# Interface edits in a minibinder against UPF0102 protein AUR63_03510

The target is the UPF0102 protein AUR63_03510 from Chromatiales, or possibly one domain of it. Its binding site spans helix, strand and loop residues and mixes nonpolar surface with charged groups.

Target sequence: MRRWWPVRRRPDPEPTDRRERGQQAEALALAHLERAGLTRLETNARAGRGEIDLILRDGDTLVFVEVRARKGGALVSAAESLSTRKCAKVRETAERLIARRPEWQALYCRFDVVAVTLAANRTPEIQWLPDAF

Starting 70-residue minibinder: MERLIRMVVNGFGSDRVFHALLRANSPEEIEAIFAEAGRRLDPDSPEGRRADRLLRRFQFHNRLQQALAA

The two are predicted to dock like this:
């Protein structure tokens, strides 16, 4: 009954890697959008139980951005995989944020996706999808 | 109205199309434009999906303006 213990207790740093990829993807997306001329307003904005990854201004348009981080080399648009429920939640969160910020209430609104593909042996690939949802 | 329908169907620059629609039309006219564009487009085509996204953007804008006016 006394048997050696198999060596399988290699504690991996778990959610830290996923969180770091998410934070990296958001930083890359923000830099990409700023190079395109958008002005950063807020990051990780919360209202109710919702969160919006990035909020920027493009002239008279308030731009709410969902950032999607992907691993590997897949080139298919990640924006097409966003669920209807997630999109509705982002819109609901945006409404709550705008309601409390009079300076935003005169702006038009747009919802964009930025898909970031992270690969260890390649430069990150960024796909900006304006008016995605 | 026909020109605006064709702008939606062709999808040149979503912001440009969206702003052009808002500039000269009532909300009811804009919804009619999207309804006609939707009849001309395959909903499963890239063009049809783009038109649907523009419609959702307009509906959000309209709801927000109504809420802020209240």
């Amino acid at each position: 009954m006394r048997r050696w213990w198999p060596v399988r207790r290699r504690p991996d740093p778990e959610p830290t890697d996923r969180r770091e990829r998410g934070q990296q993807a958001e930083a890359l997306a923000l830099a990409h959008l700023e190079r395109a001329g958008l002005t950063r307003l807020e990051t990780n904005a919360r209202a109710g139980r919702g969160e919006i990854d990035l909020i920027l201004r493009d002239g008279d348009t308030l731009v709410f951005v969902e950032v999607r981080a992907r691993k590997g080399g897949a080139l298919v648009s990640a924006a097409e995989s966003l669920s209807t429920r997630k999109c509705a939640k982002v819109r609901e969160t945006a409404e709550r944020l705008i309601a409390r910020r009079p300076e935003w209430q005169a702006l038009y609104c747009r919802f964009d996706v930025v898909a970031v593909t992270l690969a260890a042996n390649r430069t990150p690939e960024i796909q900006w999808l304006p008016d995605a949802f | 109205m026909e020109r605006l329908i064709r702008m939606v169907v062709n999808g040149f620059g979503s912001d440009r199309v969206f702003h052009a629609l808002l500039r000269a039309n009532s909300p009811e006219e804009i919804e009619a434009i999207f309804a006609e564009a939707g009849r001309r487009l395959d909903p499963d085509s890239p063009e049809g999906r783009r038109a649907d996204r523009l419609l959702r953007r307009f509906q959000f804008h309209n709801r927000l303006q109504q809420a802020l006016a209240a």

Binder helix 2 faces target D58, Y108 and R110. Binder helix 4 lies along target strand residues Y108 to F111, between helical residues R91, E95, I98 and Q105 and the loop around D131. All structures and outcomes here come from computation, not from experimental measurement. Each step edits the baseline, the best binder design so far.

## 1. L to V at position 68

Changing L to V at position 68 is predicted to impair binding. Binder L68 rests against target Q105, and the variant has no reliable bound pose. Valine is shorter and less suited to a helix, either of which could explain the result.

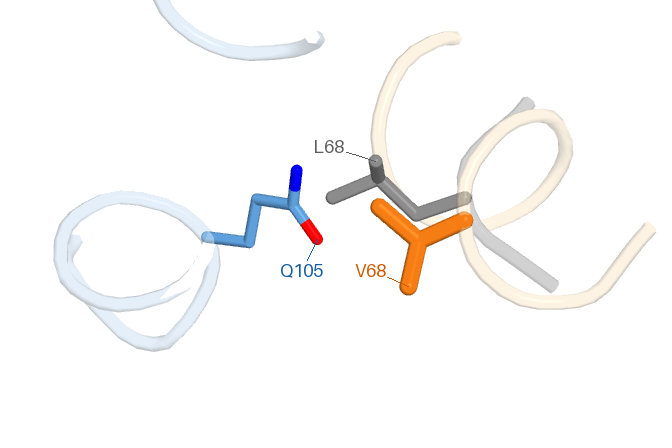
L to V at position 68 near target Q105, with the old side chain gray, the new one orange and target residues blue. Each close-up shows one of several predicted models, with close polar atoms joined by dashes; the text follows the consensus of the predictions, so the two can differ.

## 2. D to P at position 15

With D to P at position 15, the design ranks worse. Binder D15 forms a salt bridge with target R110, despite the nearby negative charge of target D58. Proline removes the carboxylate and may distort helix 2, although the variant's placement is uncertain.

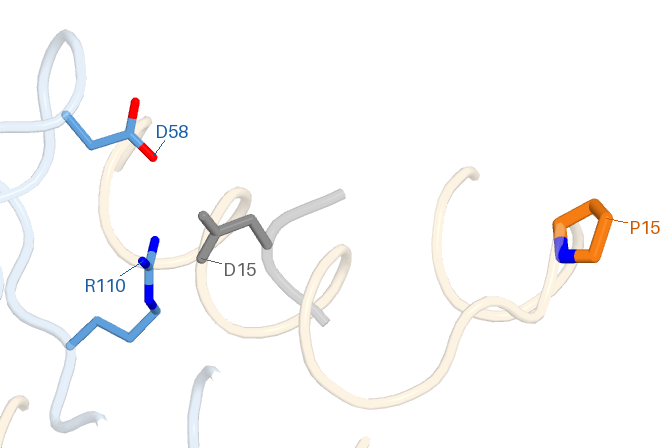
D to P at position 15, overlaid on the earlier pose beside target D58 and R110.

## 3. D to E at position 15 and L to N at position 64

These edits together are expected to reduce affinity. Binder L64 makes a hydrophobic contact with target I98, for which polar asparagine is a poor match, while glutamate keeps the charge at position 15. The new contacts are uncertain, and this step cannot separate the two effects.

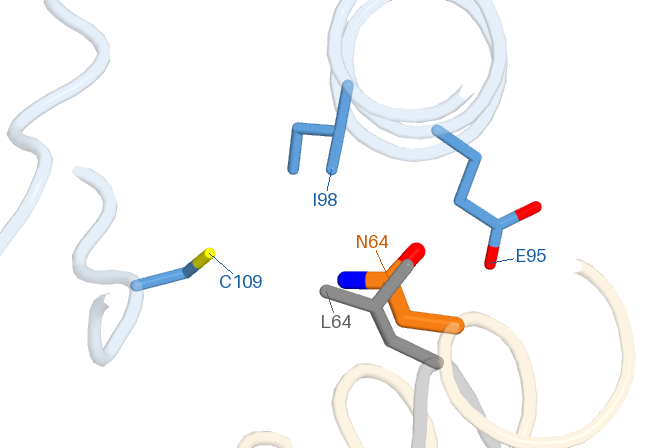
L to N at position 64, with target E95, I98 and C109.

## 4. R to F at position 57 and R to H at position 63

Replacing both arginines ranks worse. Binder R57 forms a salt bridge with target D131, lies against R110 and hydrogen-bonds to the C109 backbone. Binder R63 pairs with target E95. No dependable pose emerges, plausibly because both acidic target residues lose their positive partners.

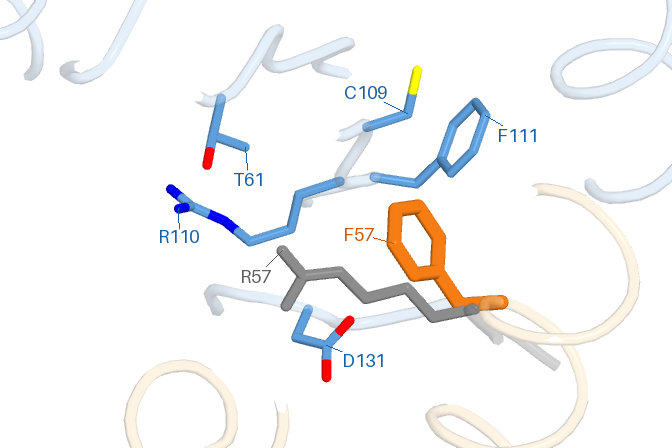
R to F at position 57, overlaid on the earlier pose near target C109, R110 and D131.

## 5. F to M at position 18 and F to S at position 60

This pair is predicted to impair binding. Binder F18 only grazes target Y108, whereas F60 sits among target R91, E95, C109 and F111. Small, polar serine probably cannot fill that space, but the pose is unresolved and neither edit is isolated.

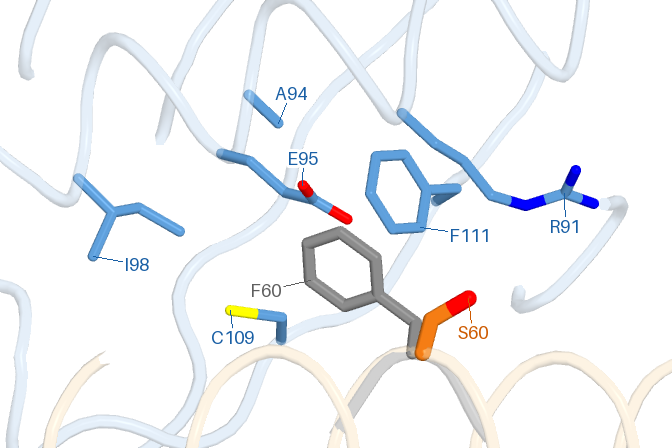
F to S at position 60, overlaid on the earlier pose among target R91, E95, C109 and F111.

## 6. R to D at position 57

The single edit R to D at position 57 is expected to reduce affinity. It puts a short acidic side chain where arginine pairs with target D131. Lost contact and charge repulsion are likely causes, though the variant cannot be placed reliably.

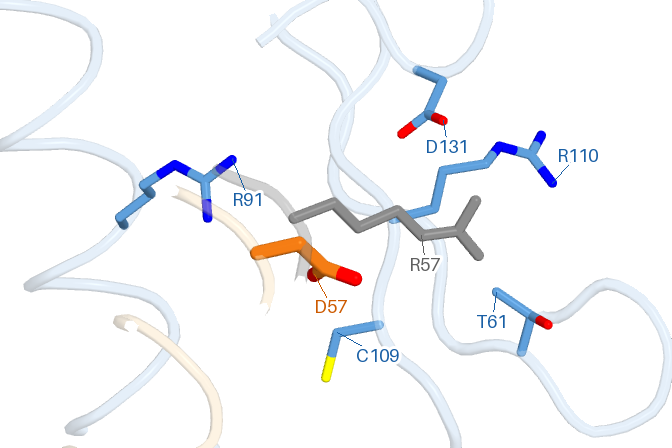
R to D at position 57, with target C109, R110 and D131.

## 7. F to L at position 60 and Q to R at position 65

The double edit ranks worse, so the starting design remains the baseline. Leucine stays hydrophobic but lacks the broad ring that binder F60 presents to target F111 and its neighbours. Binder Q65 only brushes target Q105. Without a trustworthy new pose, the cause stays open.

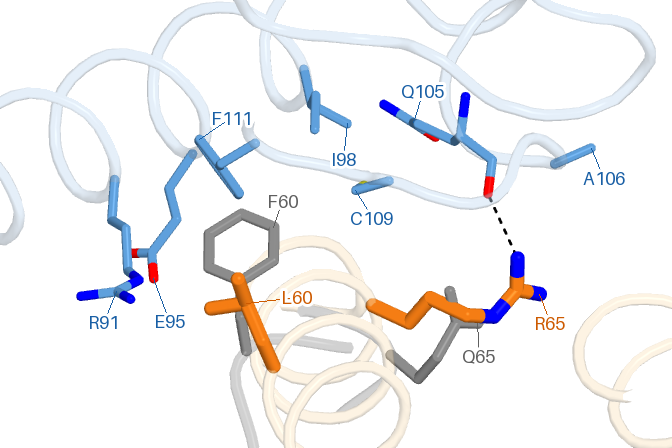
F to L at position 60 and Q to R at position 65, with target E95, Q105 and F111.

## 8. L to N at position 55 and Q to R at position 65

This combination is predicted to improve binding, and both edits enter the baseline. Binder R65 turns a marginal contact into a hydrogen bond with the backbone of target Q105, probably helped by arginine's reach. Position 55 has no stable target contact before or after, but may still contribute. Because R65 is acceptable here, the loss of F60 becomes the likelier cause in step 7.

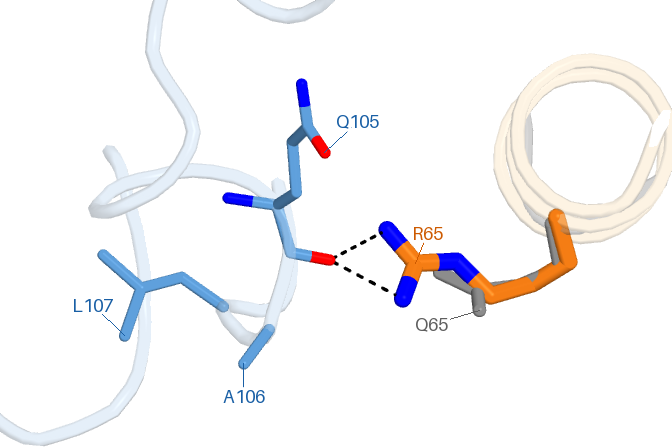
Q to R at position 65, with target Q105, A106 and L107.

## 9. R to Y at position 53

The design with R to Y at position 53 ranks worse. Binder R53 hydrogen-bonds to the backbone of target D131 and lies against A132. The variant's pose is uncertain, but a flexible, positive side chain may suit this acidic spot better than a neutral ring.

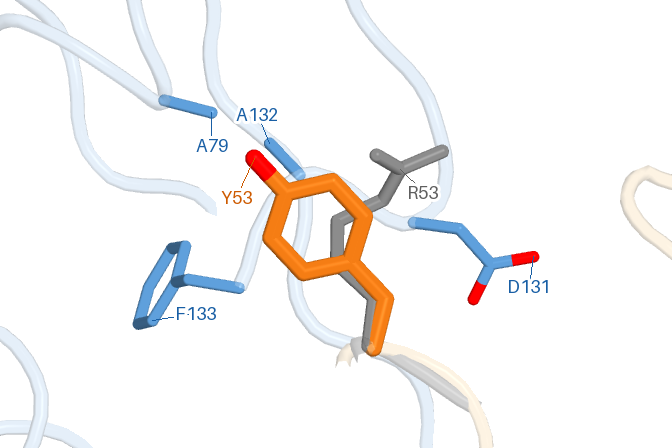
R to Y at position 53, with target D131, A132 and F133.

## 10. D to Y at position 52

Changing D to Y at position 52 is predicted to impair binding. Binder D52 has no persistent target contact and the variant has no clear pose, so the contacts do not explain the result.

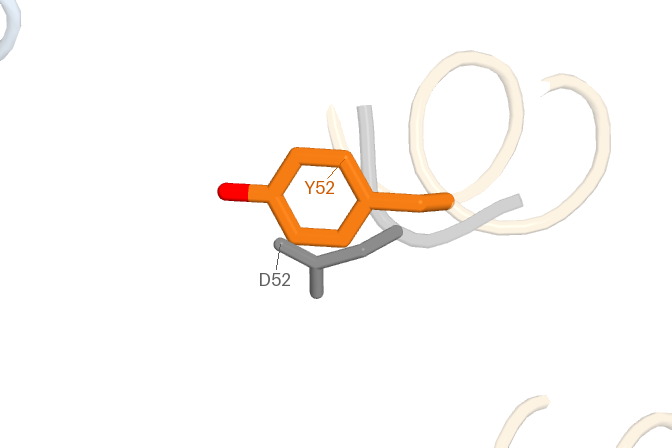
D to Y at position 52, with no target residue close enough to show.

## 11. V to A at position 17 and A to D at position 20

Together these edits are expected to enhance affinity, and both are carried forward. Neither position steadily touches the target, but contacts shift elsewhere. Binder H19 moves its hydrogen bond from target T61 to D60, and binder R23 gains a salt bridge with that same aspartate. Binder R53 settles against target D131, while binder R57 loses its bond to the target C109 backbone. The benefit may come from a small repositioning of helix 2.

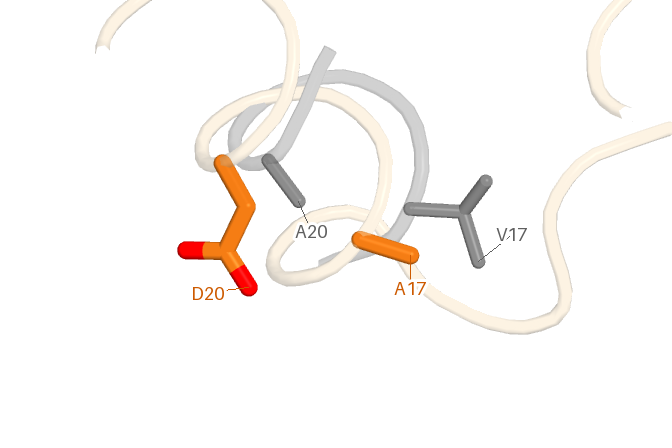
V to A at position 17 and A to D at position 20, with no target residue in range.

## 12. V to I at position 9

The edit V to I at position 9 ranks better and joins the baseline. This helix 1 position makes no lasting target contact with either side chain. The extra carbon might improve packing within the binder, but the interface offers no explanation.

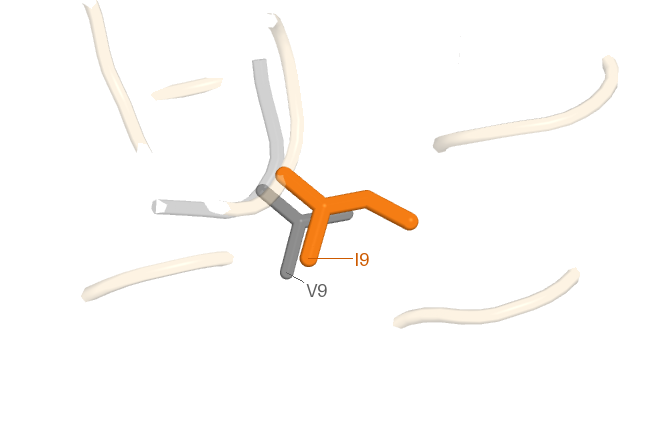
V to I at position 9, with no target residue near enough to draw.

## 13. L to F at position 21

Changing L to F at position 21 is predicted to improve binding, and the edit is kept. Neither residue engages the target consistently. The only new interaction brings binder D15 close to the like-charged target D58 again, which does not account for the gain.

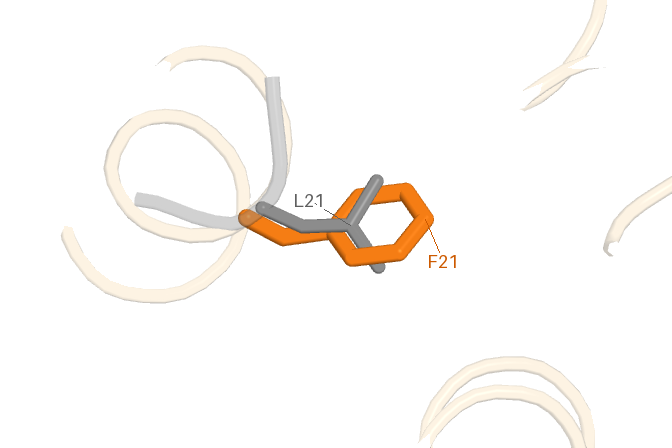
L to F at position 21, with no target residue close enough to appear.

## 14. R to Y at position 53 and R to E at position 56

This pair ranks far worse. In the baseline, binder R53 lies against target D131, and binder R56 skims target A132 and F133. Removing two positive charges and adding a negative one may disfavor the approach to this loop, though no reliable pose confirms it. Step 9 uses a different baseline, so the larger drop cannot be assigned to E56 alone.

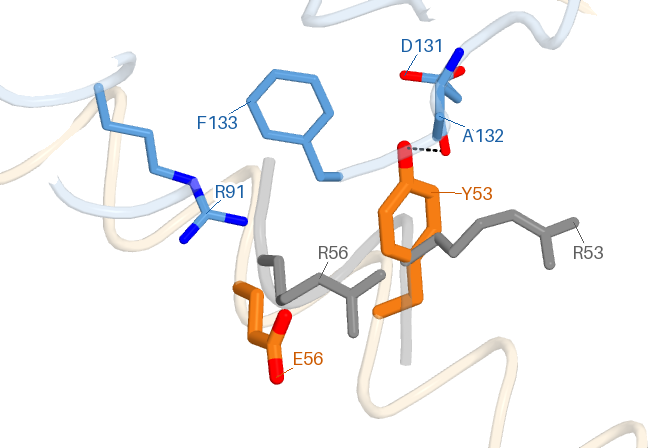
R to Y at position 53 and R to E at position 56, with target R91, D131, A132 and F133.

## 15. D to N at position 15 and R to H at position 23

These edits are expected to reduce affinity sharply. Binder D15 has a salt bridge to target R110 and a hydrogen bond to T61, while binder R23 has a salt bridge to target D60 and a hydrogen bond to Y108. Both replacements make only glancing contacts, and binder H19 no longer rests on target D60. Losing both charge pairs probably loosens helix 2 from the site.

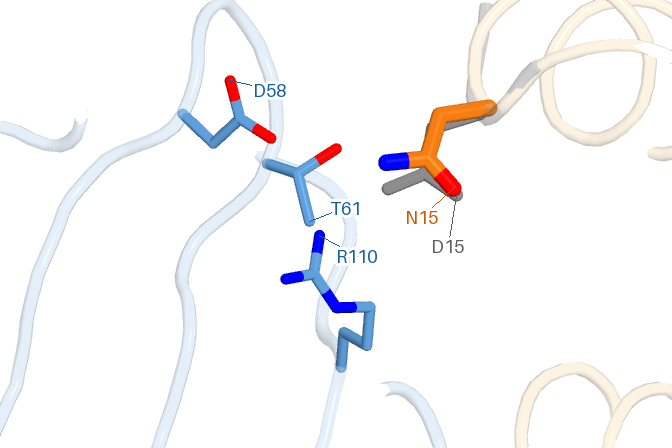
D to N at position 15, with target D58, T61 and R110.

## 16. R to F at position 65

With R to F at position 65, the design ranks far worse. The phenylalanine side chain cannot donate a hydrogen bond to the target Q105 backbone and finds no stable contact in its place. Binder R23 also trades its hydrogen bond with target Y108 for a packing contact. This single edit supports a role for R65 in the gain at step 8.

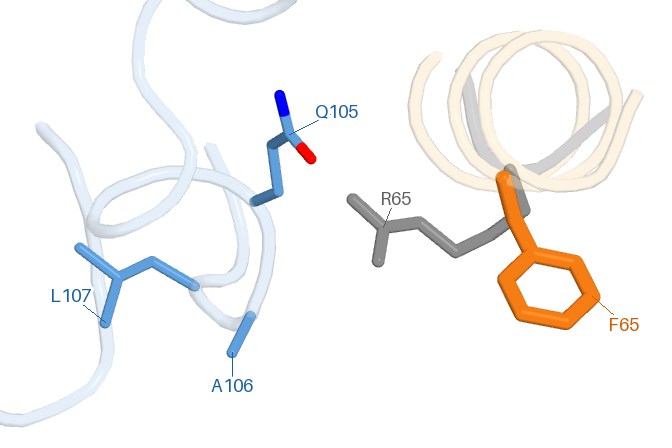
R to F at position 65, with target Q105, A106 and L107.

## 17. D to E at position 15

On its own, D to E at position 15 ranks about the same and is not adopted. Binder E15 keeps the bonds to target T61 and R110 and avoids target D58. Binder R57 regains its bond to the target C109 backbone, but binder R23 loses its salt bridge with target D60, so the changes may cancel. This tolerance points to N64 as the problem in step 3, although the baselines differ.

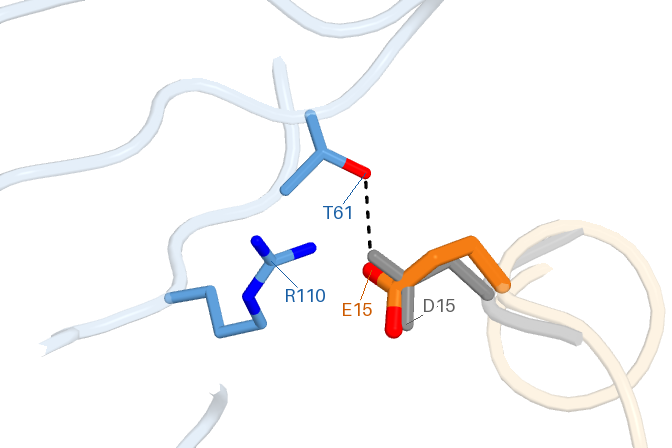
D to E at position 15, with target T61 and R110.

## Final design and target preferences

The best design comes from step 13 and ranks far better than the start. It carries I9, A17, D20, F21, N55 and R65, and its interface is predicted with confidence.

Final sequence: MERLIRMVINGFGSDRAFHDFLRANSPEEIEAIFAEAGRRLDPDSPEGRRADRLNRRFQFHNRLRQALAA

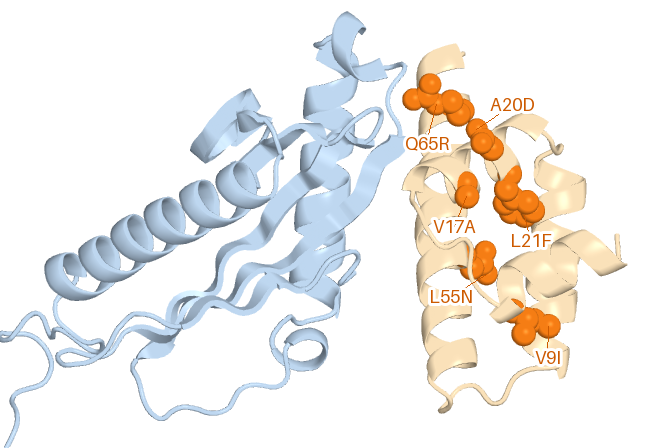
The final complex, with the target pale blue, the binder pale orange and side chains that differ from the start as orange spheres.

On binder helix 4, the predictions favor a large aromatic residue at position 60 against target R91, E95, C109 and F111, with leucines at 64 and 68 against target I98 and Q105. They also favor arginines at 53 and 57 for target D131, at 63 for target E95 and at 65 for the target Q105 backbone. On helix 2, they favor an acidic residue at 15 for target R110 and arginine at 23 for target D60. The evidence for positions 23, 60, 63 and 64 comes only from paired edits. Binder H19, L22 and H61 cover target Y108 but are never varied.

Five of the six retained edits make no steady target contact, so positions outside the interface also merit exploring, although tyrosine at 52 shows that they carry risk. At the interface, the predictions argue against shrinking the hydrophobic side chains, removing or reversing paired charges, placing proline at 15, and putting aromatic rings in place of the arginines at 53 and 65.